# Fitting a minibinder to the ChpT C-terminal domain

A surface that mixes charged side chains with aromatic and aliphatic ones poses a chemical problem: a binder has to cover the nonpolar parts while leaving the charges either paired or in water. The target here, a histidine phosphotransferase ChpT C-terminal domain-containing protein from Donghicola, presents such a surface to an 84-residue minibinder. All structures and binding effects below are computed, and none has been checked by experiment.

Target sequence: MGTQPELALINDSIEAANFRVQFYRVAYGLASEDQHVTPTEARRILAGVYKGARLRVEWAITEGMPRQQVKLAFLLIQCVEDALPYGGTLRITHNGMYWRLEADGRTRNQDQELWQGMCKGEEPEELTPSKVHYALVTYATEDAGRRMFCHHSDDHIEVTF

Starting binder: SGVFSEDLIDEVVDYAMGLYANSKDDSAARAFLRKAFENKQLGKEVIEAYREKRRNGRGRERQVYSIMIRIAKSVYEELHGKLN

Backbone model:
């Protein structure tokens, strides 16, 4: 009776949200320098999370990528999703040197200030729920040893790092 | 030192964080933690894990984990009374 029924309930909740659990483990969990994420694993997680969502996400990378860089990419996917409240498309590529996240969809003006701050390495003044992943991008970028460059317009977002 | 594996603790910690970050308010994270913290010991170990992450955090990371500690303690105390 003790911990077993309670663990079963917790496990059922985690298993029912299994892909989202894996997504959040990548985005918010500790990333060591030695870890890599396979393209099969990344696609499986993203397909599960974004199945039926307004945002269509394409992971077009065919190599395993360093965990710290995938963490940054997964945080940025959440930033893109927040910036495209009406949905759209997001394509994620790597050319051997740089990551590119290219999104198309209607953006909101209020999100331009968050994006500009994030791209300059600035943290938002408030840490409301919808702003947490923007604040964390700065540290994930630093941990991955990358520099971020952004473009944001009324209907297009591009991030490279 | 704990009853639960680090992997289970980290899954609860990271999932509640993701629910917080992807909701309008803290209600989804609280609802999940309310279920998880039906086990009193799991609640203690999750809160300590957030405290550890805050101790190791930089700048705004510390504030993020302070928010999660506040939420988790609130849920724990609703269920079990004062922590420590």
């Amino acid at each position: 009776m003790g911990t077993q029924p309670e663990l079963a309930l917790i496990n059922d909740s985690i298993e029912a949200a299994n892909f989202r659990v894996q997504f959040y483990r990548v985005a918010y969990g500790l990333a060591s320098e030695d870890q890599h994420v396979t393209p099969t694993e990344a696609r499986r997680i993203l397909a599960g999370v974004y199945k039926g969502a307004r945002l269509r996400v394409e992971w077009a990378i065919t190599e395993g990528m360093p965990r710290q860089q995938v963490k940054l990419a997964f945080l940025l996917i959440q930033c893109v999703e927040d910036a495209l409240p009406y949905g759209g498309t997001l394509r994620i590529t790597h050319n051997g040197m740089y990551w590119r996240l290219e999104a198309d969809g209607r953006t909101r003006n209020q999100d331009q200030e968050l994006w500009q701050g994030m791209c300059k390495g600035e943290e938002p003044e408030e840490l409301t729920p919808s702003k947490v992943h923007y604040a964390l991008v700065t540290y994930a970028t630093e941990d991955a040893g990358r520099r971020m460059f952004c473009h944001h317009s009324d209907d297009h977002i591009e991030v490279t790092f | 030192s704990g009853v639960f594996s680090e992997d289970l603790i980290d899954e609860v910690v990271d999932y509640a964080m993701g629910l917080y970050a992807n909701s309008k308010d803290d209600s989804a994270a609280r609802a999940f933690l309310r279920k998880a913290f039906e086990n009193k010991q799991l609640g203690k170990e999750v809160i300590e894990a957030y405290r550890e992450k805050r101790r190791n955090g930089r700048g705004r990371e510390r504030q993020v984990y302070s928010i999660m500690i506040r939420i988790a303690k609130s849920v724990y105390e609703e269920l079990h009374g004062k922590l420590n």

Binder helix 1 lies against the target's Tyr24, Arg25, Tyr28 and Val132. Helix 4 and the loop before it meet the target's Leu127 and Tyr139, along with acidic Glu123, Glu142 and Asp143. Each mutant is made from the best design so far, called the template, and compared with it.

## Helix 1 and the Leu127 contact

Asp10Thr in the binder weakens predicted binding to the target. Both side chains only graze the target's Arg25, but one helical turn away, binder Asp14 loses its salt bridge to that arginine. The cost may therefore be indirect, and Asp10 stays.

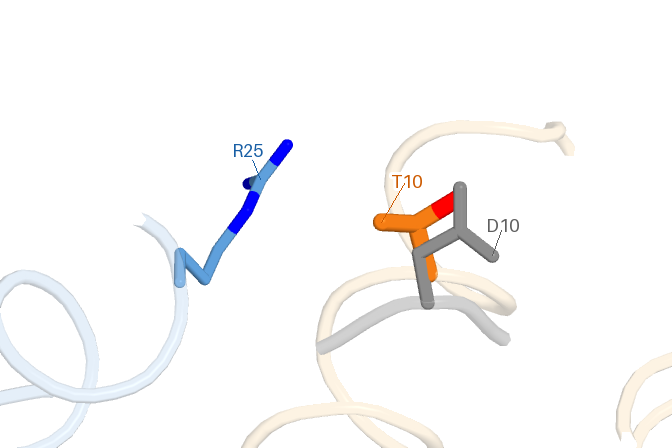
Asp10Thr beside target Arg25, with the old side chain gray, the new one orange and target residues blue. Dashes in these pictures mark polar contacts in a single prediction; some don't hold up in repeat predictions, and the text doesn't count them.

For Tyr15Phe with Met17Gln, the prediction is that binding is sharply down. In the template, Tyr15 rests against the target's Arg20, Val21 and Tyr24, and Met17 against its Tyr28. The mutant cannot be placed reliably on the target, so its contacts are unknown. Losing the hydroxyl could hurt, as could replacing a nonpolar contact with an amide, but the two effects cannot be separated. Neither mutation is kept.

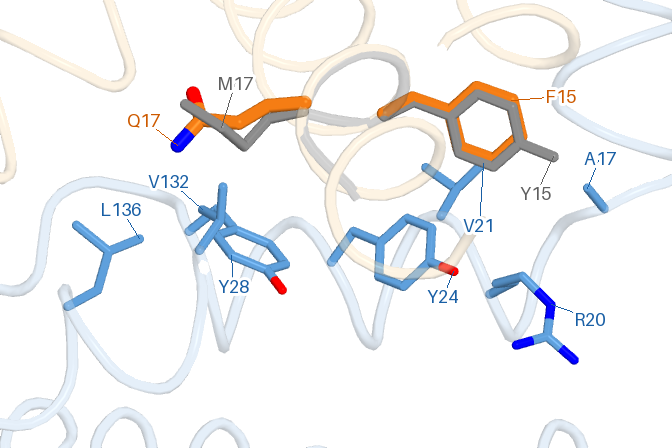
Tyr15Phe and Met17Gln laid onto the template's pose, near target Arg20, Val21, Tyr24 and Tyr28.

Modelled binding by the Gln63Ala mutant resembles that of the template. Gln63, on helix 4, leans on the target's Leu127, which alanine hardly reaches. That contact seems to contribute little, and the template is unchanged.

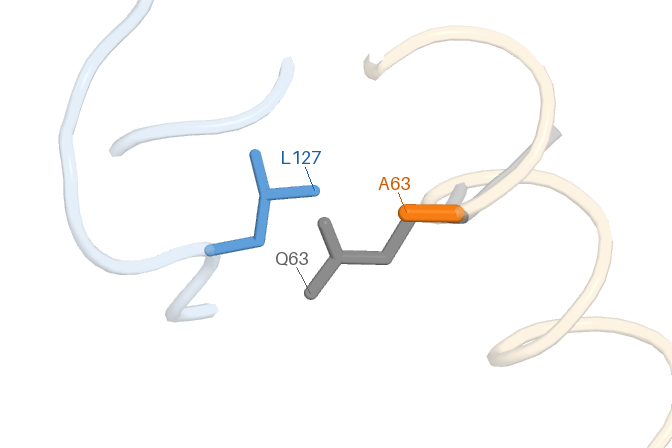
Gln63Ala beside target Leu127.

Glu11Asp together with Ala21Arg seems to hurt predicted binding badly. On helix 1 of the template, Glu11 forms a salt bridge with target Arg25, while Ala21 nestles against target Tyr28 and Val132. The mutant gives no trustworthy bound arrangement. Arginine may not fit where a methyl group sat, although the shorter acid at position 11 could share the blame. Both mutations are dropped.

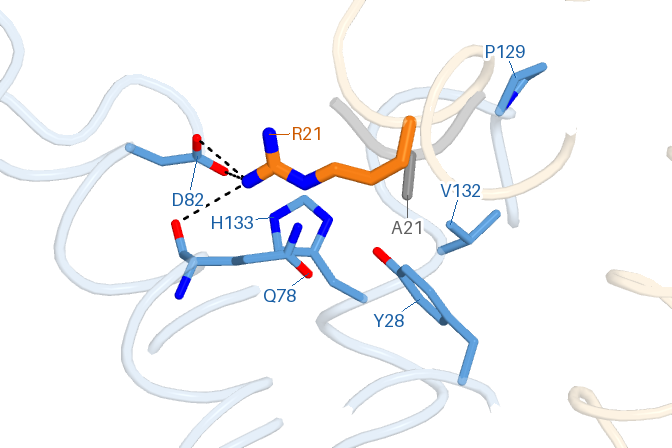
Ala21Arg among target Tyr28, Gln78, Asp82, Pro129, Val132 and His133.

## Helix 4 between Glu123 and Tyr139

With Arg60Tyr in place, the target is predicted to be engaged about as well as by the template. Binder Arg60 makes a salt bridge to target Glu123, touches Leu127 and hydrogen-bonds to the backbone of Pro124 and Glu125. Tyrosine gives up the salt bridge but keeps the hydrogen bonds and adds packing against target Pro124 and Ala135. A positive charge appears dispensable here, though the exchange is not adopted.

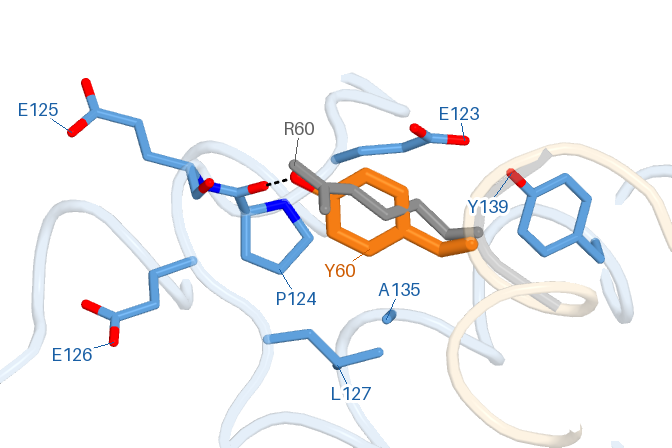
Arg60Tyr with target Glu123 through Leu127, Ala135 and Tyr139.

Glu61Phe on the binder brings computed binding down relative to the template. Glutamate lies against target Tyr139, and phenylalanine also reaches the target's Lys71 and Leu136. However, the backbones of binder Arg58 and Arg60 lose their hydrogen bonds to Tyr139, and Arg60 loses another to target Glu125. The ring plausibly disturbs polar contacts worth more than the packing it adds, so Glu61 remains.

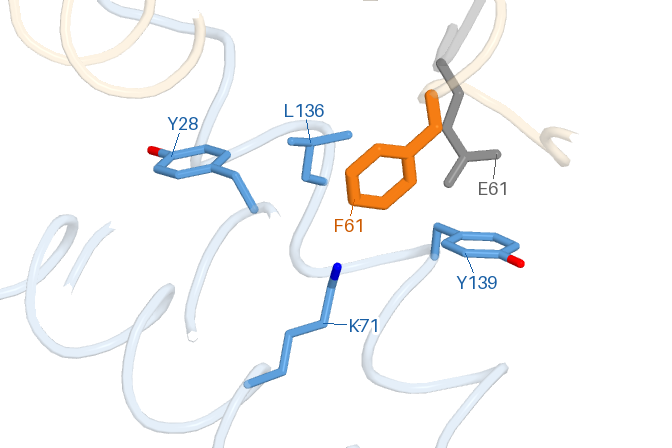
Glu61Phe with target Tyr28, Lys71, Leu136 and Tyr139.

Arg60Ala in the binder strengthens predicted binding, and this mutant becomes the template. The arginine's salt bridge and side-chain hydrogen bonds disappear. Alanine still touches target Glu123, and its backbone hydrogen-bonds to both Glu123 and Tyr139. Binder Asn22 also gains a hydrogen bond to target Tyr24, but it did so with Arg60Tyr too, without an overall gain. Perhaps a small residue lets the backbone settle against the target without the cost of immobilizing a large side chain.

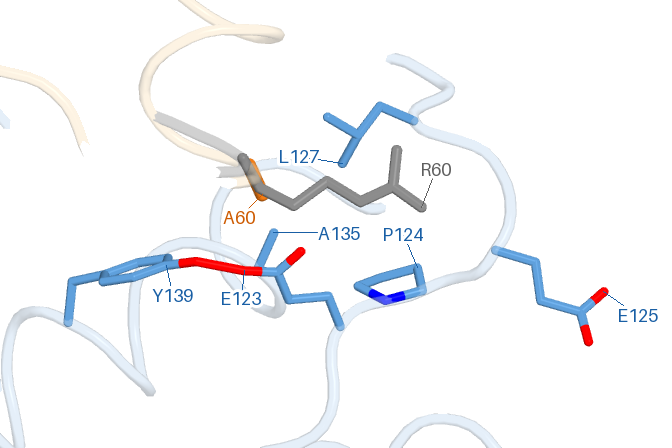
Arg60Ala near target Glu123, Pro124, Glu125, Leu127 and Tyr139.

The call for Arg58Tyr with Ala60Leu is that modelled binding falls steeply. Arg58, in the binder loop, forms salt bridges with target Glu142 and Asp143; tyrosine replaces them with a hydrogen bond to Asp143. Leu60 adds packing against target Tyr139 but loses the backbone hydrogen bond to Glu123, and binder Asn22 parts from target Tyr24. Lost charge pairing and renewed bulk are both plausible causes. The template keeps Arg58 and Ala60.

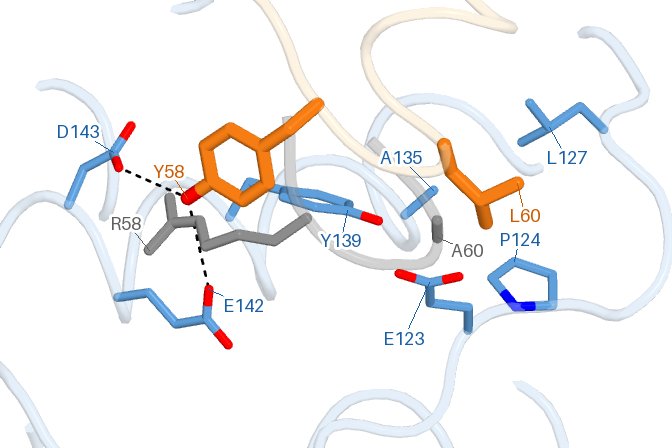
Arg58Tyr and Ala60Leu near target Glu123, Tyr139, Glu142 and Asp143.

## The charged patches at Arg25 and Glu142

Predicted binding by the Asp14Tyr mutant is close to that of the template. Tyrosine cannot keep the aspartate's salt bridge to target Arg25, but it still lies against Arg25 and Tyr28 and extends to Gly29. Its added packing may make up for the lost charge pair, a compensation Asp10Thr would have lacked. Asp14 is retained.

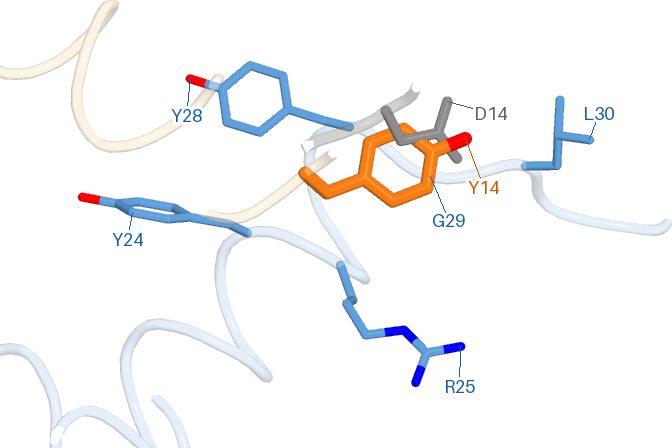
Asp14Tyr with target Tyr24, Arg25, Tyr28, Gly29 and Leu30.

Arg58His combined with Gln63His seems to hurt binding in the model. His58 only brushes target Tyr139 and makes neither of the arginine's salt bridges, whereas His63 meets target Leu127 as glutamine did. Histidine is shorter than arginine and mostly uncharged at neutral pH, so position 58 is the likelier cause, though it is never changed alone. The pair is set aside.

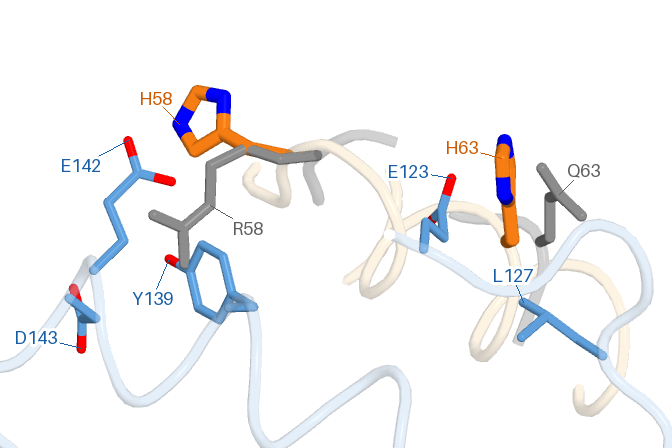
Arg58His and Gln63His with target Glu123, Leu127, Tyr139, Glu142 and Asp143.

With Glu11Ala and Lys53Arg in place, the target is expected to be engaged better than by the template, and both mutations are carried forward. In the Arg60Ala template, Glu11 touches target Val21 and no longer pairs with Arg25; its replacement, alanine, sits against Arg25. On helix 3, Lys53 has no lasting target contact, whereas arginine reaches target Leu30. Binder Ile67 also comes to rest on target Leu127. Removing an unpaired acid may help, as may the added packing, but neither mutation can be credited alone.

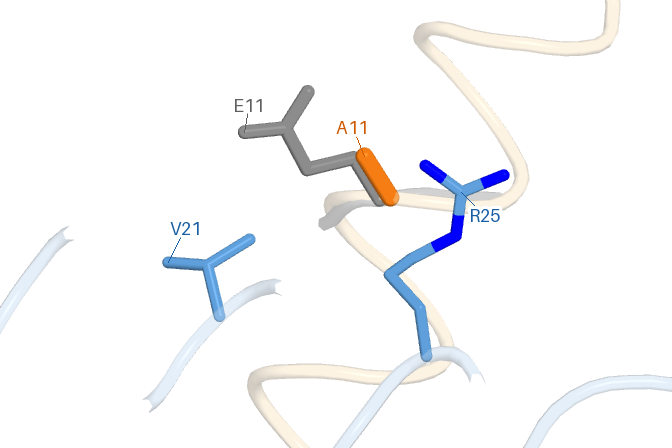
Glu11Ala beside target Val21 and Arg25.

## Along the target from Glu123 to His133

Lys24Asn on the binder leaves computed binding flat against the new template. Either side chain at this loop position only skims target Pro129, which fits the lack of effect. Lys24 stays.

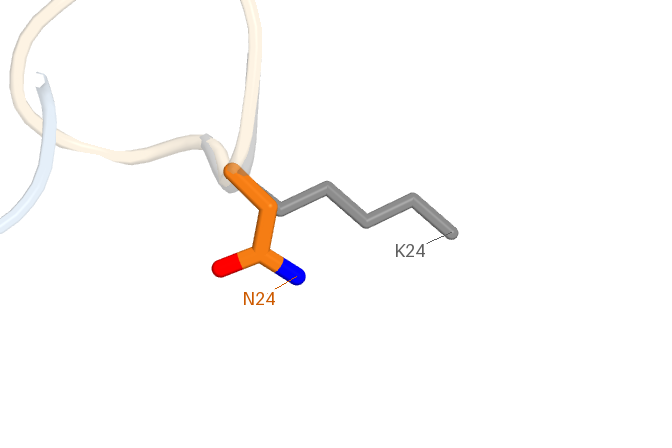
Lys24Asn, with no target residue close enough to be drawn.

Asn22His in the binder leaves predicted binding essentially as it is. Asparagine hydrogen-bonds to target Tyr24 and Gln78. Histidine instead bonds to the target's Asp82 and the backbone of Gln78, and touches Glu81 and His133. One polar network seems to substitute for another, and the template keeps Asn22.

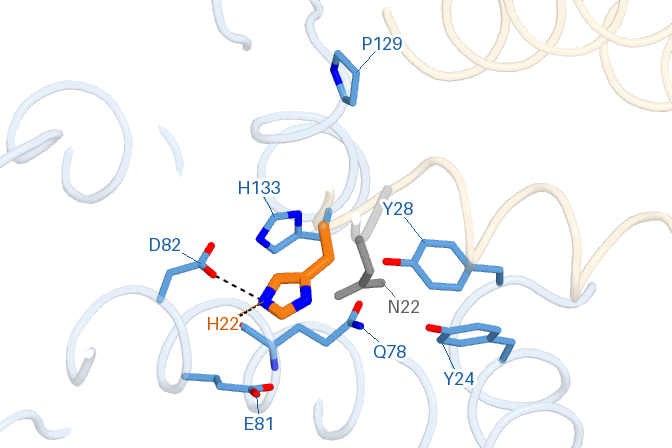
Asn22His among target Tyr24, Gln78, Glu81, Asp82 and His133.

For Lys24Asn with Gln63Arg, the prediction is that binding is flat. Position 24 again stays at the margin. Gln63 scarcely meets target Leu127 in this template, while arginine lies against it, pairs with Glu123 and hydrogen-bonds to the backbone of Pro124 and Glu125. These gains may be offset elsewhere, since binder Arg58 loses its salt bridge to target Glu142, and binder Ala60 its backbone bond to target Tyr139. Neither mutation is adopted.

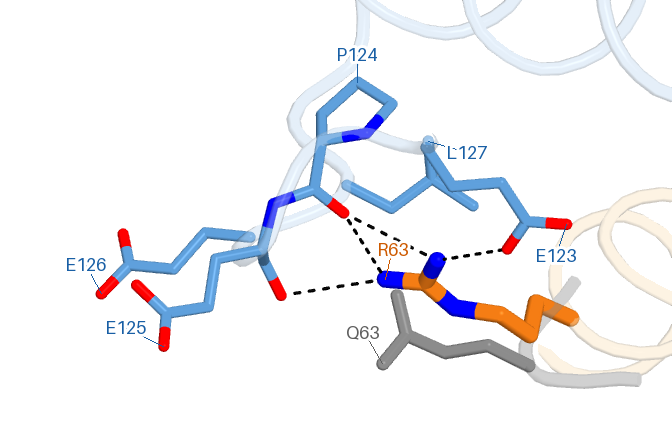
Gln63Arg alongside target Glu123 through Leu127.

Modelled binding by the mutant carrying Tyr20Val and Asn22Ser roughly matches that of the template. Valine keeps the tyrosine's contact with target Pro129 but not Val132, and serine keeps the hydrogen bond to target Tyr24 but not Gln78. Binder Ala21 trades target Tyr28 and Val132 for His133, while binder Val64 and Ile67 gain packing. The interface apparently adjusts around the smaller residues, and the template stands.

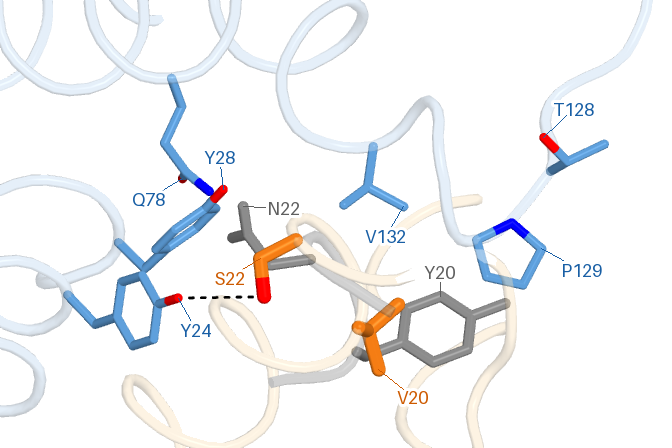
Tyr20Val and Asn22Ser near target Tyr24, Gln78, Pro129 and Val132.

## The whole interface

The best design overall carries Glu11Ala, Lys53Arg and Arg60Ala. It is predicted to bind far better than the starting binder, with a confidently modelled interface.

Final binder: SGVFSEDLIDAVVDYAMGLYANSKDDSAARAFLRKAFENKQLGKEVIEAYRERRRNGRGAERQVYSIMIRIAKSVYEELHGKLN

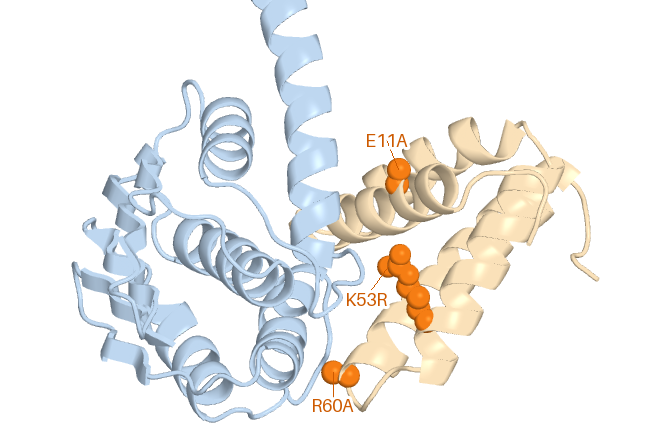
The final complex, with the target pale blue, the binder pale orange and the side chains of Glu11Ala, Lys53Arg and Arg60Ala as orange spheres.

On binder helix 1, the predictions favor aromatic Tyr15, nonpolar Met17 and small Ala21 against the target's Tyr24, Tyr28 and Val132, although the evidence comes from paired mutations. Binder Asp7 and Asp14 complement target Arg25, with tyrosine tolerated at 14, and aspartate is preferred to threonine at 10. Alanine at 11 and arginine at 53 are favored as a pair.

Around helix 4, the predictions favor binder Arg58 facing the target's Glu142 and Asp143, a small residue at 60, and glutamate over phenylalanine at 61. The binder's aliphatic Val64 and Ile67 cover target Leu127, though neither is varied here. Binder positions 20, 22, 24 and 63 accept the alternatives tried.

The changes to avoid, by these predictions, are those that appear to crowd binder position 21, remove the positive charge at 58 or wedge a large nonpolar side chain against target Tyr139. A new contact is best judged together with whatever it displaces.